The starting design was an 86-residue minibinder that lay with its first and third helices against subunit F of an archaeal V-type ATP synthase. Nothing was measured experimentally; all structures and binding effects are computational predictions.

Target sequence: MDDVEMEVAIATTEEMAKGFLLAGFRRVWYPPGEDYTQSLREWFERQVKDEVGIIFIASRLYEKVKDMAERLERERRAYPVVVTIPEGEGEEDPIRRIIKRAIGIEIREGSI

Starting design: MDKIFKALKYIFDRLQKALKENNLENEPIFIVLIKSAEQAIKSYEKTKDEEDKRYLIGALITLAEGFGKLAQEGIKAKKEAEKENN

Here is the predicted structure of the unmutated complex.
């Protein structure tokens, strides 16, 4: 249970993080308040030390650990793999996109 | 072996299990979100394209946010009902 399964770590907003926590994910981080960069970097480093398989991190948060993530790529480590969650920087909120798609398709077909 | 796909599938499976355990899997919004995530999983599994990966991640994040919000509201409603009856 705690040794051979792939582990995932998630750093995101409080609202999204709570959903993951309620679903039983253990490695979840969200900003505890203002000036969180050091806390995030320490959390990220711990996931690397623990050899977590994949880190999913919100685009806005990724900016704070980008140097650490790029170093991992240069070292060609098998893990963790760092994957950004699309949000904020020129990308629409995923919830709004998906909901708009489901509703917008019906509305557009009926209106246009 | 695609580690990213396996991790995203694992996340989906756990979120879906959590929805079932909380009796939310049949709510109309979750029916839609689950189907969207399933379609995204199939597309990414086939193409491995960055666009399909981002779309799948977005679908899972939306599912997680919706679950957190509705489960929290359900927990709060239960506590308030128990206080009034007790």
């Amino acid at each position: 249970m705690d040794d051979v399964e792939m582990e995932v770590a998630i750093a995101t907003t409080e609202e999204m993080a709570k959903g993951f926590l309620l679903a039983g994910f253990r490695r979840v981080w969200y900003p505890p308040g203002e000036d969180y960069t050091q806390s995030l970097r320490e959390w990220f480093e711990r996931q690397v030390k623990d050899e977590v398989g994949i880190i999913f991190i919100a685009s806005r948060l990724y900016e704070k650990v980008k140097d650490m993530a790029e170093r991992l790529e240069r070292e060609r480590r098998a893990y963790p793999v760092v994957v950004t969650i699309p949000e904020g920087e020129g990308e629409e909120d995923p919830i709004r996109r998906i909901i708009k798609r489901a509703i917008g398709i019906e509305i557009r077909e009926g209106s246009i | 072996m695609d580690k990213i796909f396996k991790a995203l599938k694992y996340i989906f499976d756990r979120l879906q299990k959590a929805l079932k355990e909380n009796n939310l899997e049949n709510e109309p919004i979750f029916i839609v979100l689950i189907k969207s995530a399933e379609q995204a999983i199939k597309s990414y599994e086939k193409t491995k394209d960055e666009e399909d990966k981002r779309y799948l991640i977005g679908a899972l994040i939306t599912l997680a946010e919706g679950f957190g919000k509705l489960a929290q509201e359900g927990i709060k409603a239960k506590k308030e009902a128990e206080k009034e009856n007790n």

On binder helix 1, I4, A7, L8 and I11 covered the target's strand residues I54, F56, V81 and V83, while Y10, I11 and R14 surrounded target F25. On helix 3, I61, A64 and F67 met the target helix spanning M16 to A23, and T62 rested against target I95 and I98. Binder E65 lay near the like-charged target E15 and D93. Each mutant of the binder was compared with the baseline, the best design up to that point.

T62→L + F67→E ranked worse than the starting design. F67 had covered target G19, L22 and A23, whereas glutamate only grazed the first two. Position 62 exchanged target I95 and I98 for I99. Replacing an aromatic ring with a charge on a nonpolar patch was a plausible cost, although the mutations were not tested separately.

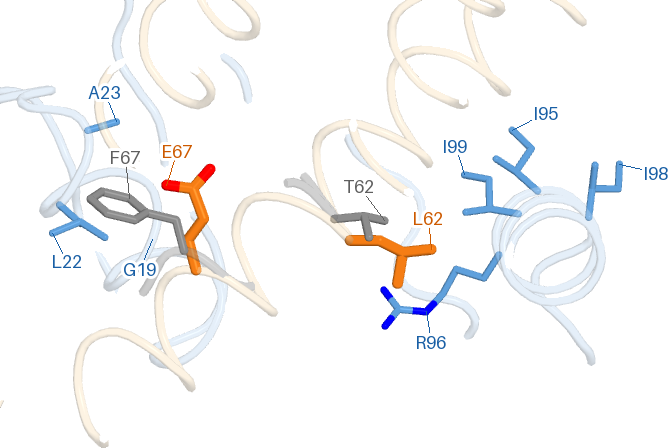
T62→L + F67→E near target G19, L22, A23, I95, I98 and I99, with old side chains gray, new ones orange and target residues blue. Only one of the repeated predictions is pictured each time, with dashes for its possible hydrogen bonds; some don't hold up in repeat predictions, and the text doesn't count them.

I11→V + V32→I + I61→A outperformed the starting design in silico and became the baseline. V11 kept target F25 but released F56, A61 retained only target M16, and I32 reached target I99. Binder L15 and I57 picked up target F20 and V83, respectively. The smaller side chains may have let their neighbours settle closer, but no single mutation could be credited.

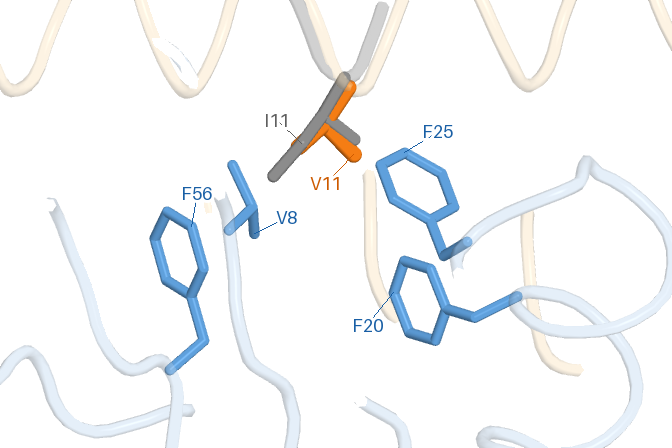
I11→V among target V8, F20, F25 and F56.

With A18→T + T62→N, computed binding went down. T18 met target A23 just as alanine had, and N62 merely brushed target R96 and I99 from a position that by then had no stable contact. Binder K3 lost its hydrogen bond to the backbone of target A78, but the mutated sites offered no clear explanation.

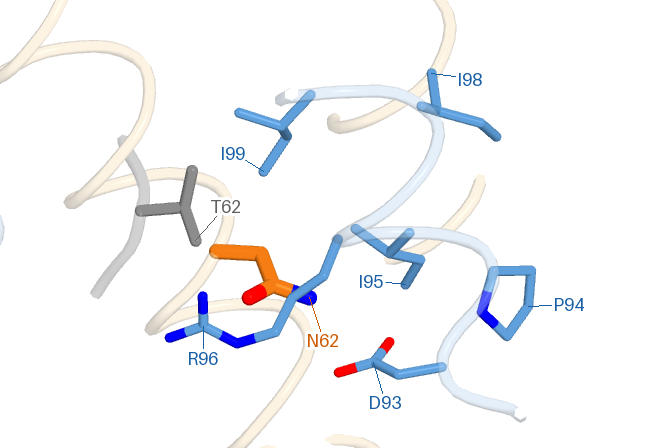
T62→N beside target I95, R96, I98 and I99.

A18→T + E65→G was predicted to be advantageous and was carried forward. T18 again met target A23, while glycine removed a carboxylate lying close to target E15. The binder shifted, and its K3 left target A78 for a salt bridge with target E7 and a hydrogen bond to the backbone of target E51. Since T18 also appeared in the preceding mutant, relief of charge repulsion or crowding at position 65 seemed the likelier cause.

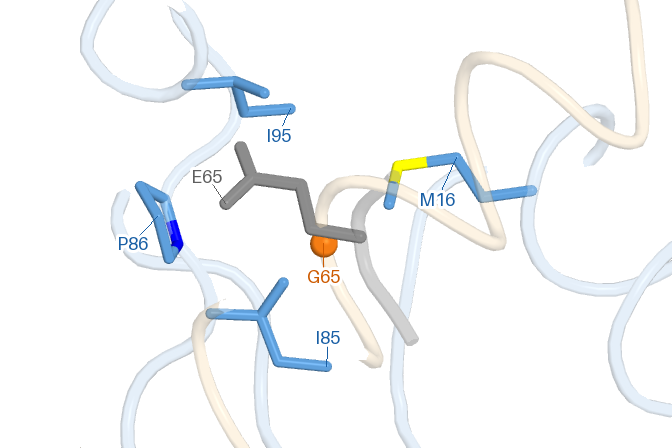
E65→G near target M16, I85, P86 and I95, with the old binder superimposed on the new pose.

A7→V + A61→K + Q72→L ranked far worse than the baseline. The mutant could not be placed reliably on the target, leaving only the old contacts as evidence. A7 had rested on target I54, Q72 had hydrogen-bonded to target E15, and A61 had faced a largely nonpolar surface around target F56 and I85. A long, charged lysine might have suited that surface poorly, though either other mutation could have contributed.

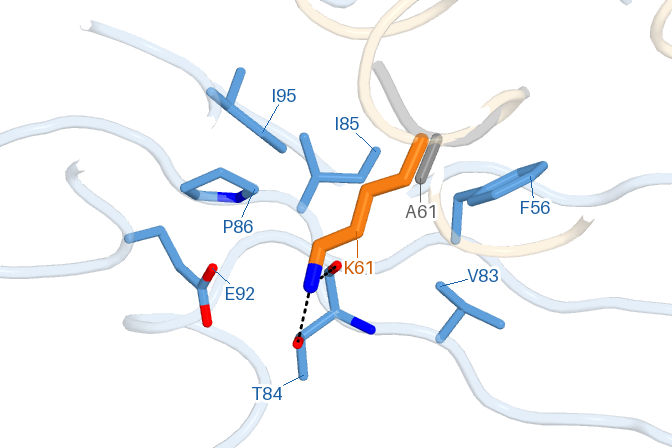
A61→K facing target F56, V83, T84, I85 and P86.

Computed binding fell sharply with L15→W + T18→F + G65→I, and no dependable binding arrangement emerged. In the baseline, L15 fitted against target F20 and F25, T18 met target A23, and G65 lay just within reach of target M16, I85 and P86. All three replacements added bulk, suggesting overcrowding despite their hydrophobic character.

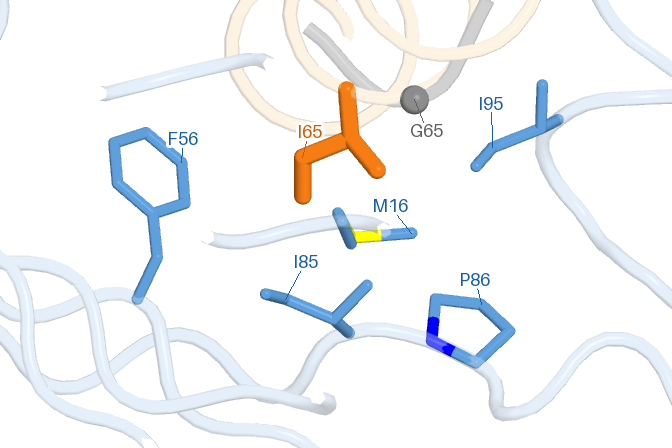
G65→I among target M16, F56, I85, P86 and I95.

L15→I + E25→D + G65→S was predicted to be tolerated, ranking about level with the baseline, which was retained. I15 kept target F25 but lost F20, and binder loop position 25 stayed out of contact. S65 added a hydrogen bond to the backbone of target P86. A small polar side chain apparently fitted there, without a net benefit in this combination.

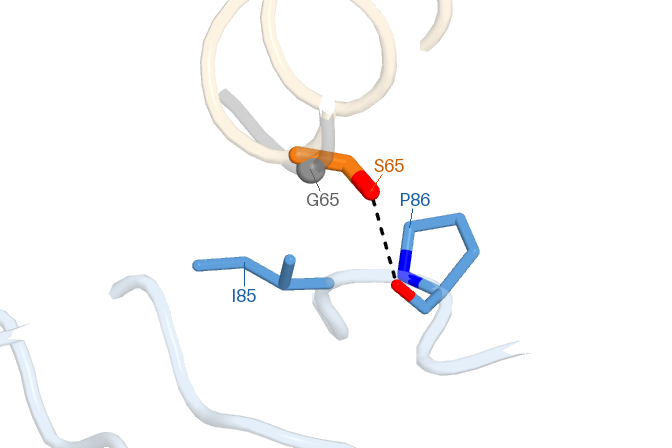
G65→S beside target I85 and P86, with the old binder superimposed on the new pose.

Computed binding went up with Q16→K + A64→L, and both mutations entered the baseline. Position 16 made no lasting contact in either form. A64 had touched only target F20, whereas leucine spanned target F20 and F56, bridging a helix and a strand. Filling this aromatic recess probably outweighed the contacts that binder I4, A7 and V11 gave up with target I54 and F56, although an indirect effect of K16 remained possible.

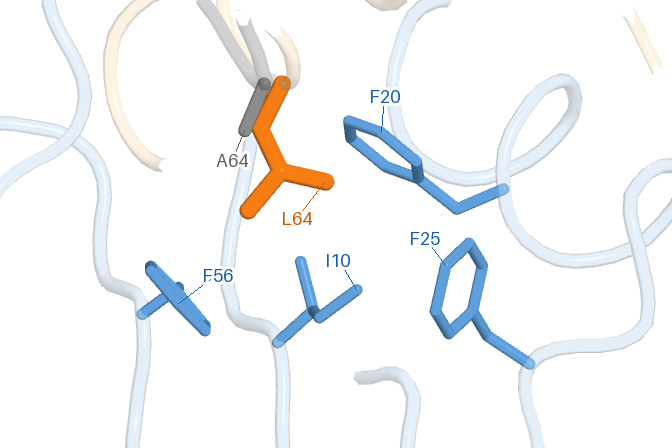
A64→L among target I10, F20, F25 and F56, with the old binder superimposed on the new pose.

V11→I + E73→G underperformed in silico. Isoleucine added target F56 to the existing contacts with target V8 and F25, while glycine gave up the contact between E73 and target I103. Binder F67 and I75 also lost target G19 and E15, respectively. Glycine may have weakened helix 3, or the larger residue 11 may have disturbed the fit; added local packing was not enough.

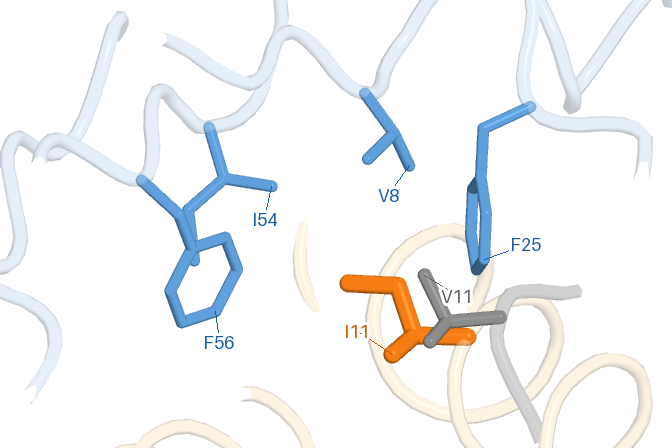
V11→I among target V8, F25, I54 and F56.

K3→Y + K6→Y was predicted to be severely damaging. K3 had combined packing with a salt bridge to target E7 and a hydrogen bond to the backbone of target E51. Tyrosine lay against target M6 and Y79 but made neither polar interaction. Because position 6 only skimmed target V4 before and after, loss of the charged anchor at position 3 was the more probable cause.

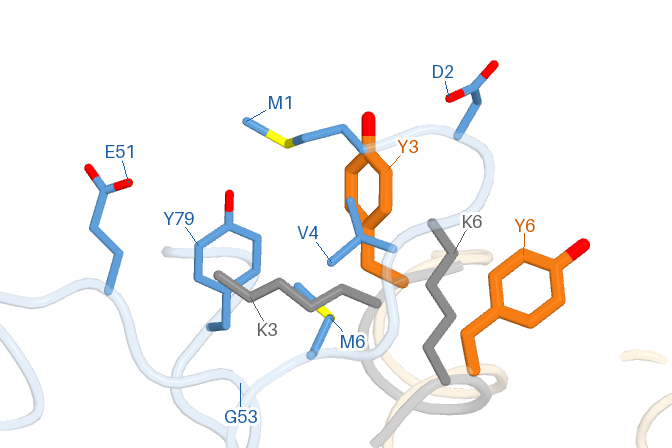
K3→Y + K6→Y near target V4, M6, E51, G53 and Y79.

T18→W + A71→S ranked worse. Tryptophan found no partner beyond target A23, which threonine already touched, so much of its ring may have been left exposed. Serine turned a glancing contact with target E15 into a hydrogen bond to its backbone, but serine also favors helices less than alanine does. The contacts did not establish which mutation was responsible.

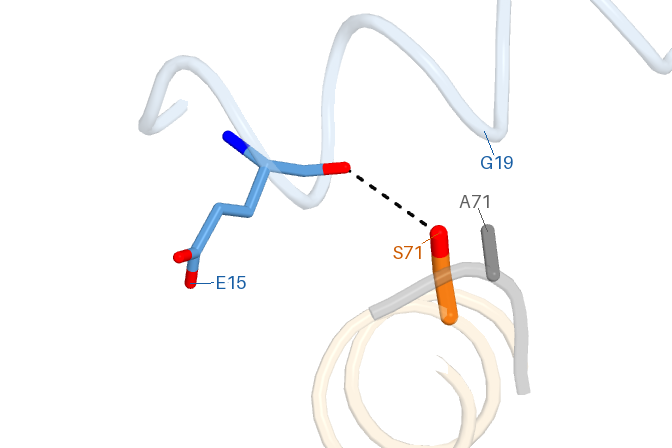
A71→S beside target E15 and G19.

K69→L + A77→L left computed binding essentially unchanged and was not adopted. K69 had hydrogen-bonded to the backbone of target E87 and touched target I99; leucine turned to target M16 instead. L77 reached target I103, which alanine had not. The new nonpolar contacts may simply have offset those lost.

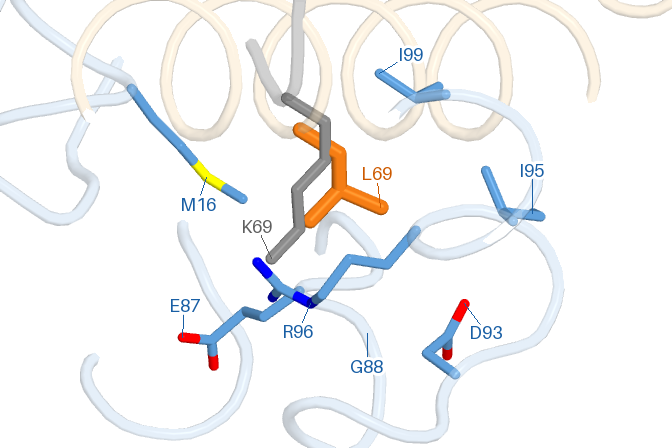
K69→L near target M16, E87, I95 and I99.

L60→I + T62→N + A71→F ranked better and became the baseline. I60 engaged target F56, where leucine had made no consistent contact. N62 stayed marginal, near target P86 and I98, as did F71, near target G19 and L22. Additional packing around target F56 was the most evident explanation, though it was not isolated. N62 had now appeared in both a loss and a gain, leaving its own effect uncertain.

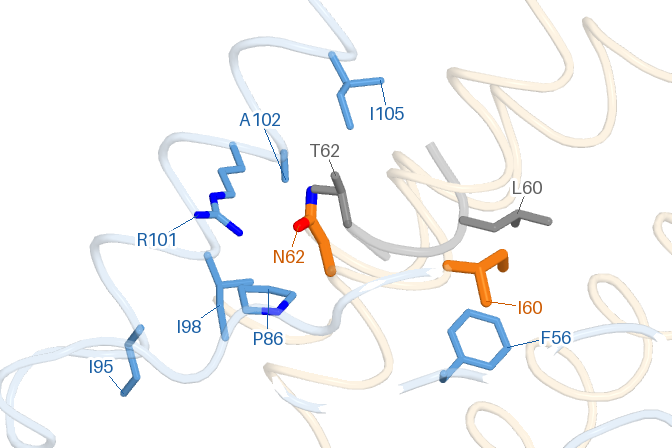
L60→I + T62→N near target F56, P86, I95 and I98.

For M1→D + L15→F + L64→A, computed binding went down. Alanine kept target I85 but lost F20 and F56, and the binder moved. D1 gained a hydrogen bond to target Y79, and F15 touched target F20 as well as F25, yet these additions did not compensate. Together with the earlier gain on introducing L64, this supported a need for a sizeable hydrophobic side chain there.

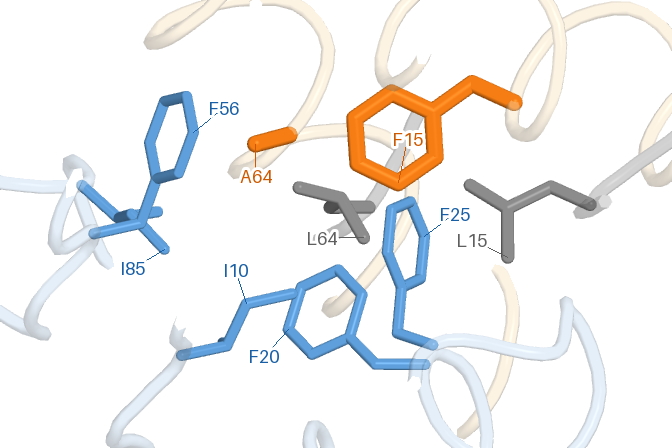
L15→F + L64→A among target I10, F20, F25, F56 and I85.

Y55→K + F67→V + K69→E underperformed the baseline by a wide margin in silico and yielded no trustworthy placement. Y55 had lacked a stable contact and K69 had only grazed target M16, whereas F67 had covered target G19, F20 and A23. Losing that ring was the leading suspect, consistent with the mutant containing F67→E, although the altered charges could also have mattered.

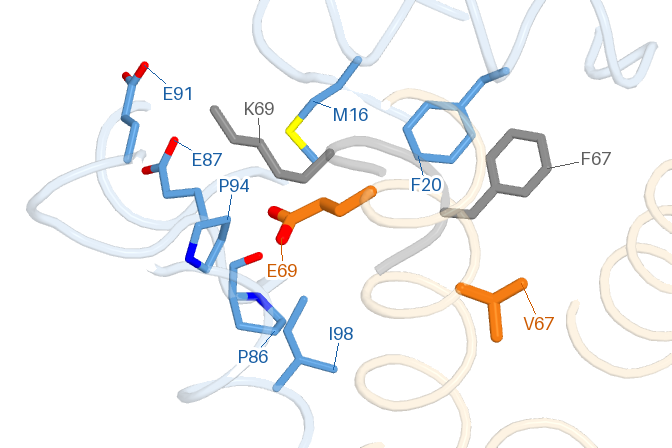
F67→V + K69→E near target M16, F20, E87 and E91, with the mutant superimposed on the earlier design's pose.

V11→K + E51→Q ranked far worse. Binder position 51 stayed clear of the target, while K11 remained against the nonpolar target V8 and F25 and extended to target E5. Binder Y10 and R14 both left target F25 and formed polar interactions with target E5. A charge in this hydrophobic site, with the loss of packing around it, probably cost more than the new bonds returned.

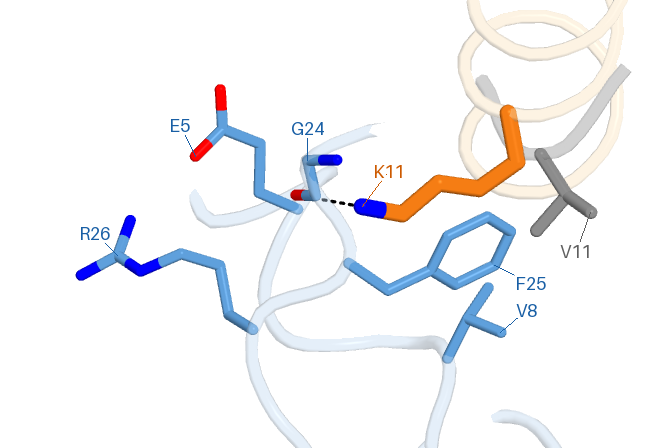
V11→K near target E5, V8, G24, F25 and R26, with the old binder superimposed on the new pose.

The best design overall carried I11→V + Q16→K + A18→T + V32→I + L60→I + I61→A + T62→N + A64→L + E65→G + A71→F. It ranked far better than the starting design, and its interface was predicted with confidence.

Final design: MDKIFKALKYVFDRLKKTLKENNLENEPIFIILIKSAEQAIKSYEKTKDEEDKRYLIGAIANLLGGFGKLFQEGIKAKKEAEKENN

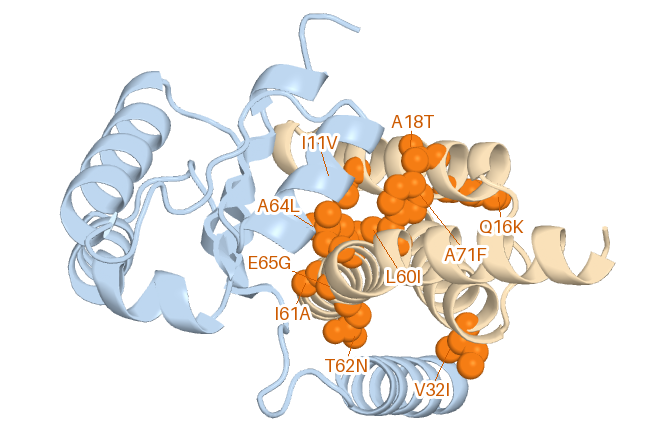
The final complex, with the target pale blue, the binder pale orange and side chains that differ from the start shown as orange spheres.

The predictions favored a closely fitted hydrophobic surface around target F20, F25 and F56, although mutations always came in groups and individual preferences were therefore inferred. On binder helix 3, this meant a branched aliphatic residue at 60, leucine at 64 and an aromatic ring at 67. On helix 1, it meant a compact valine at 11 and a medium aliphatic residue at 15, with Y10 and R14 also enclosing target F25. Binder K3 supplied a positive anchor for target E7 and the backbone of target E51. Further nonpolar support came from binder I4, L8 and I57 on the target's strands, and from binder I29 and L70 around target I95.

The predictions also favored small, uncharged residues at binder positions 61 and 65. The changes to avoid were those found in lower-ranked combinations: a charge at 11, 61 or 67, aromatic bulk at 15 or 18, a large side chain at 65, and the loss of K3, L64 or F67. New hydrogen bonds or extra contacts did not reliably raise computed binding, particularly when existing packing was lost.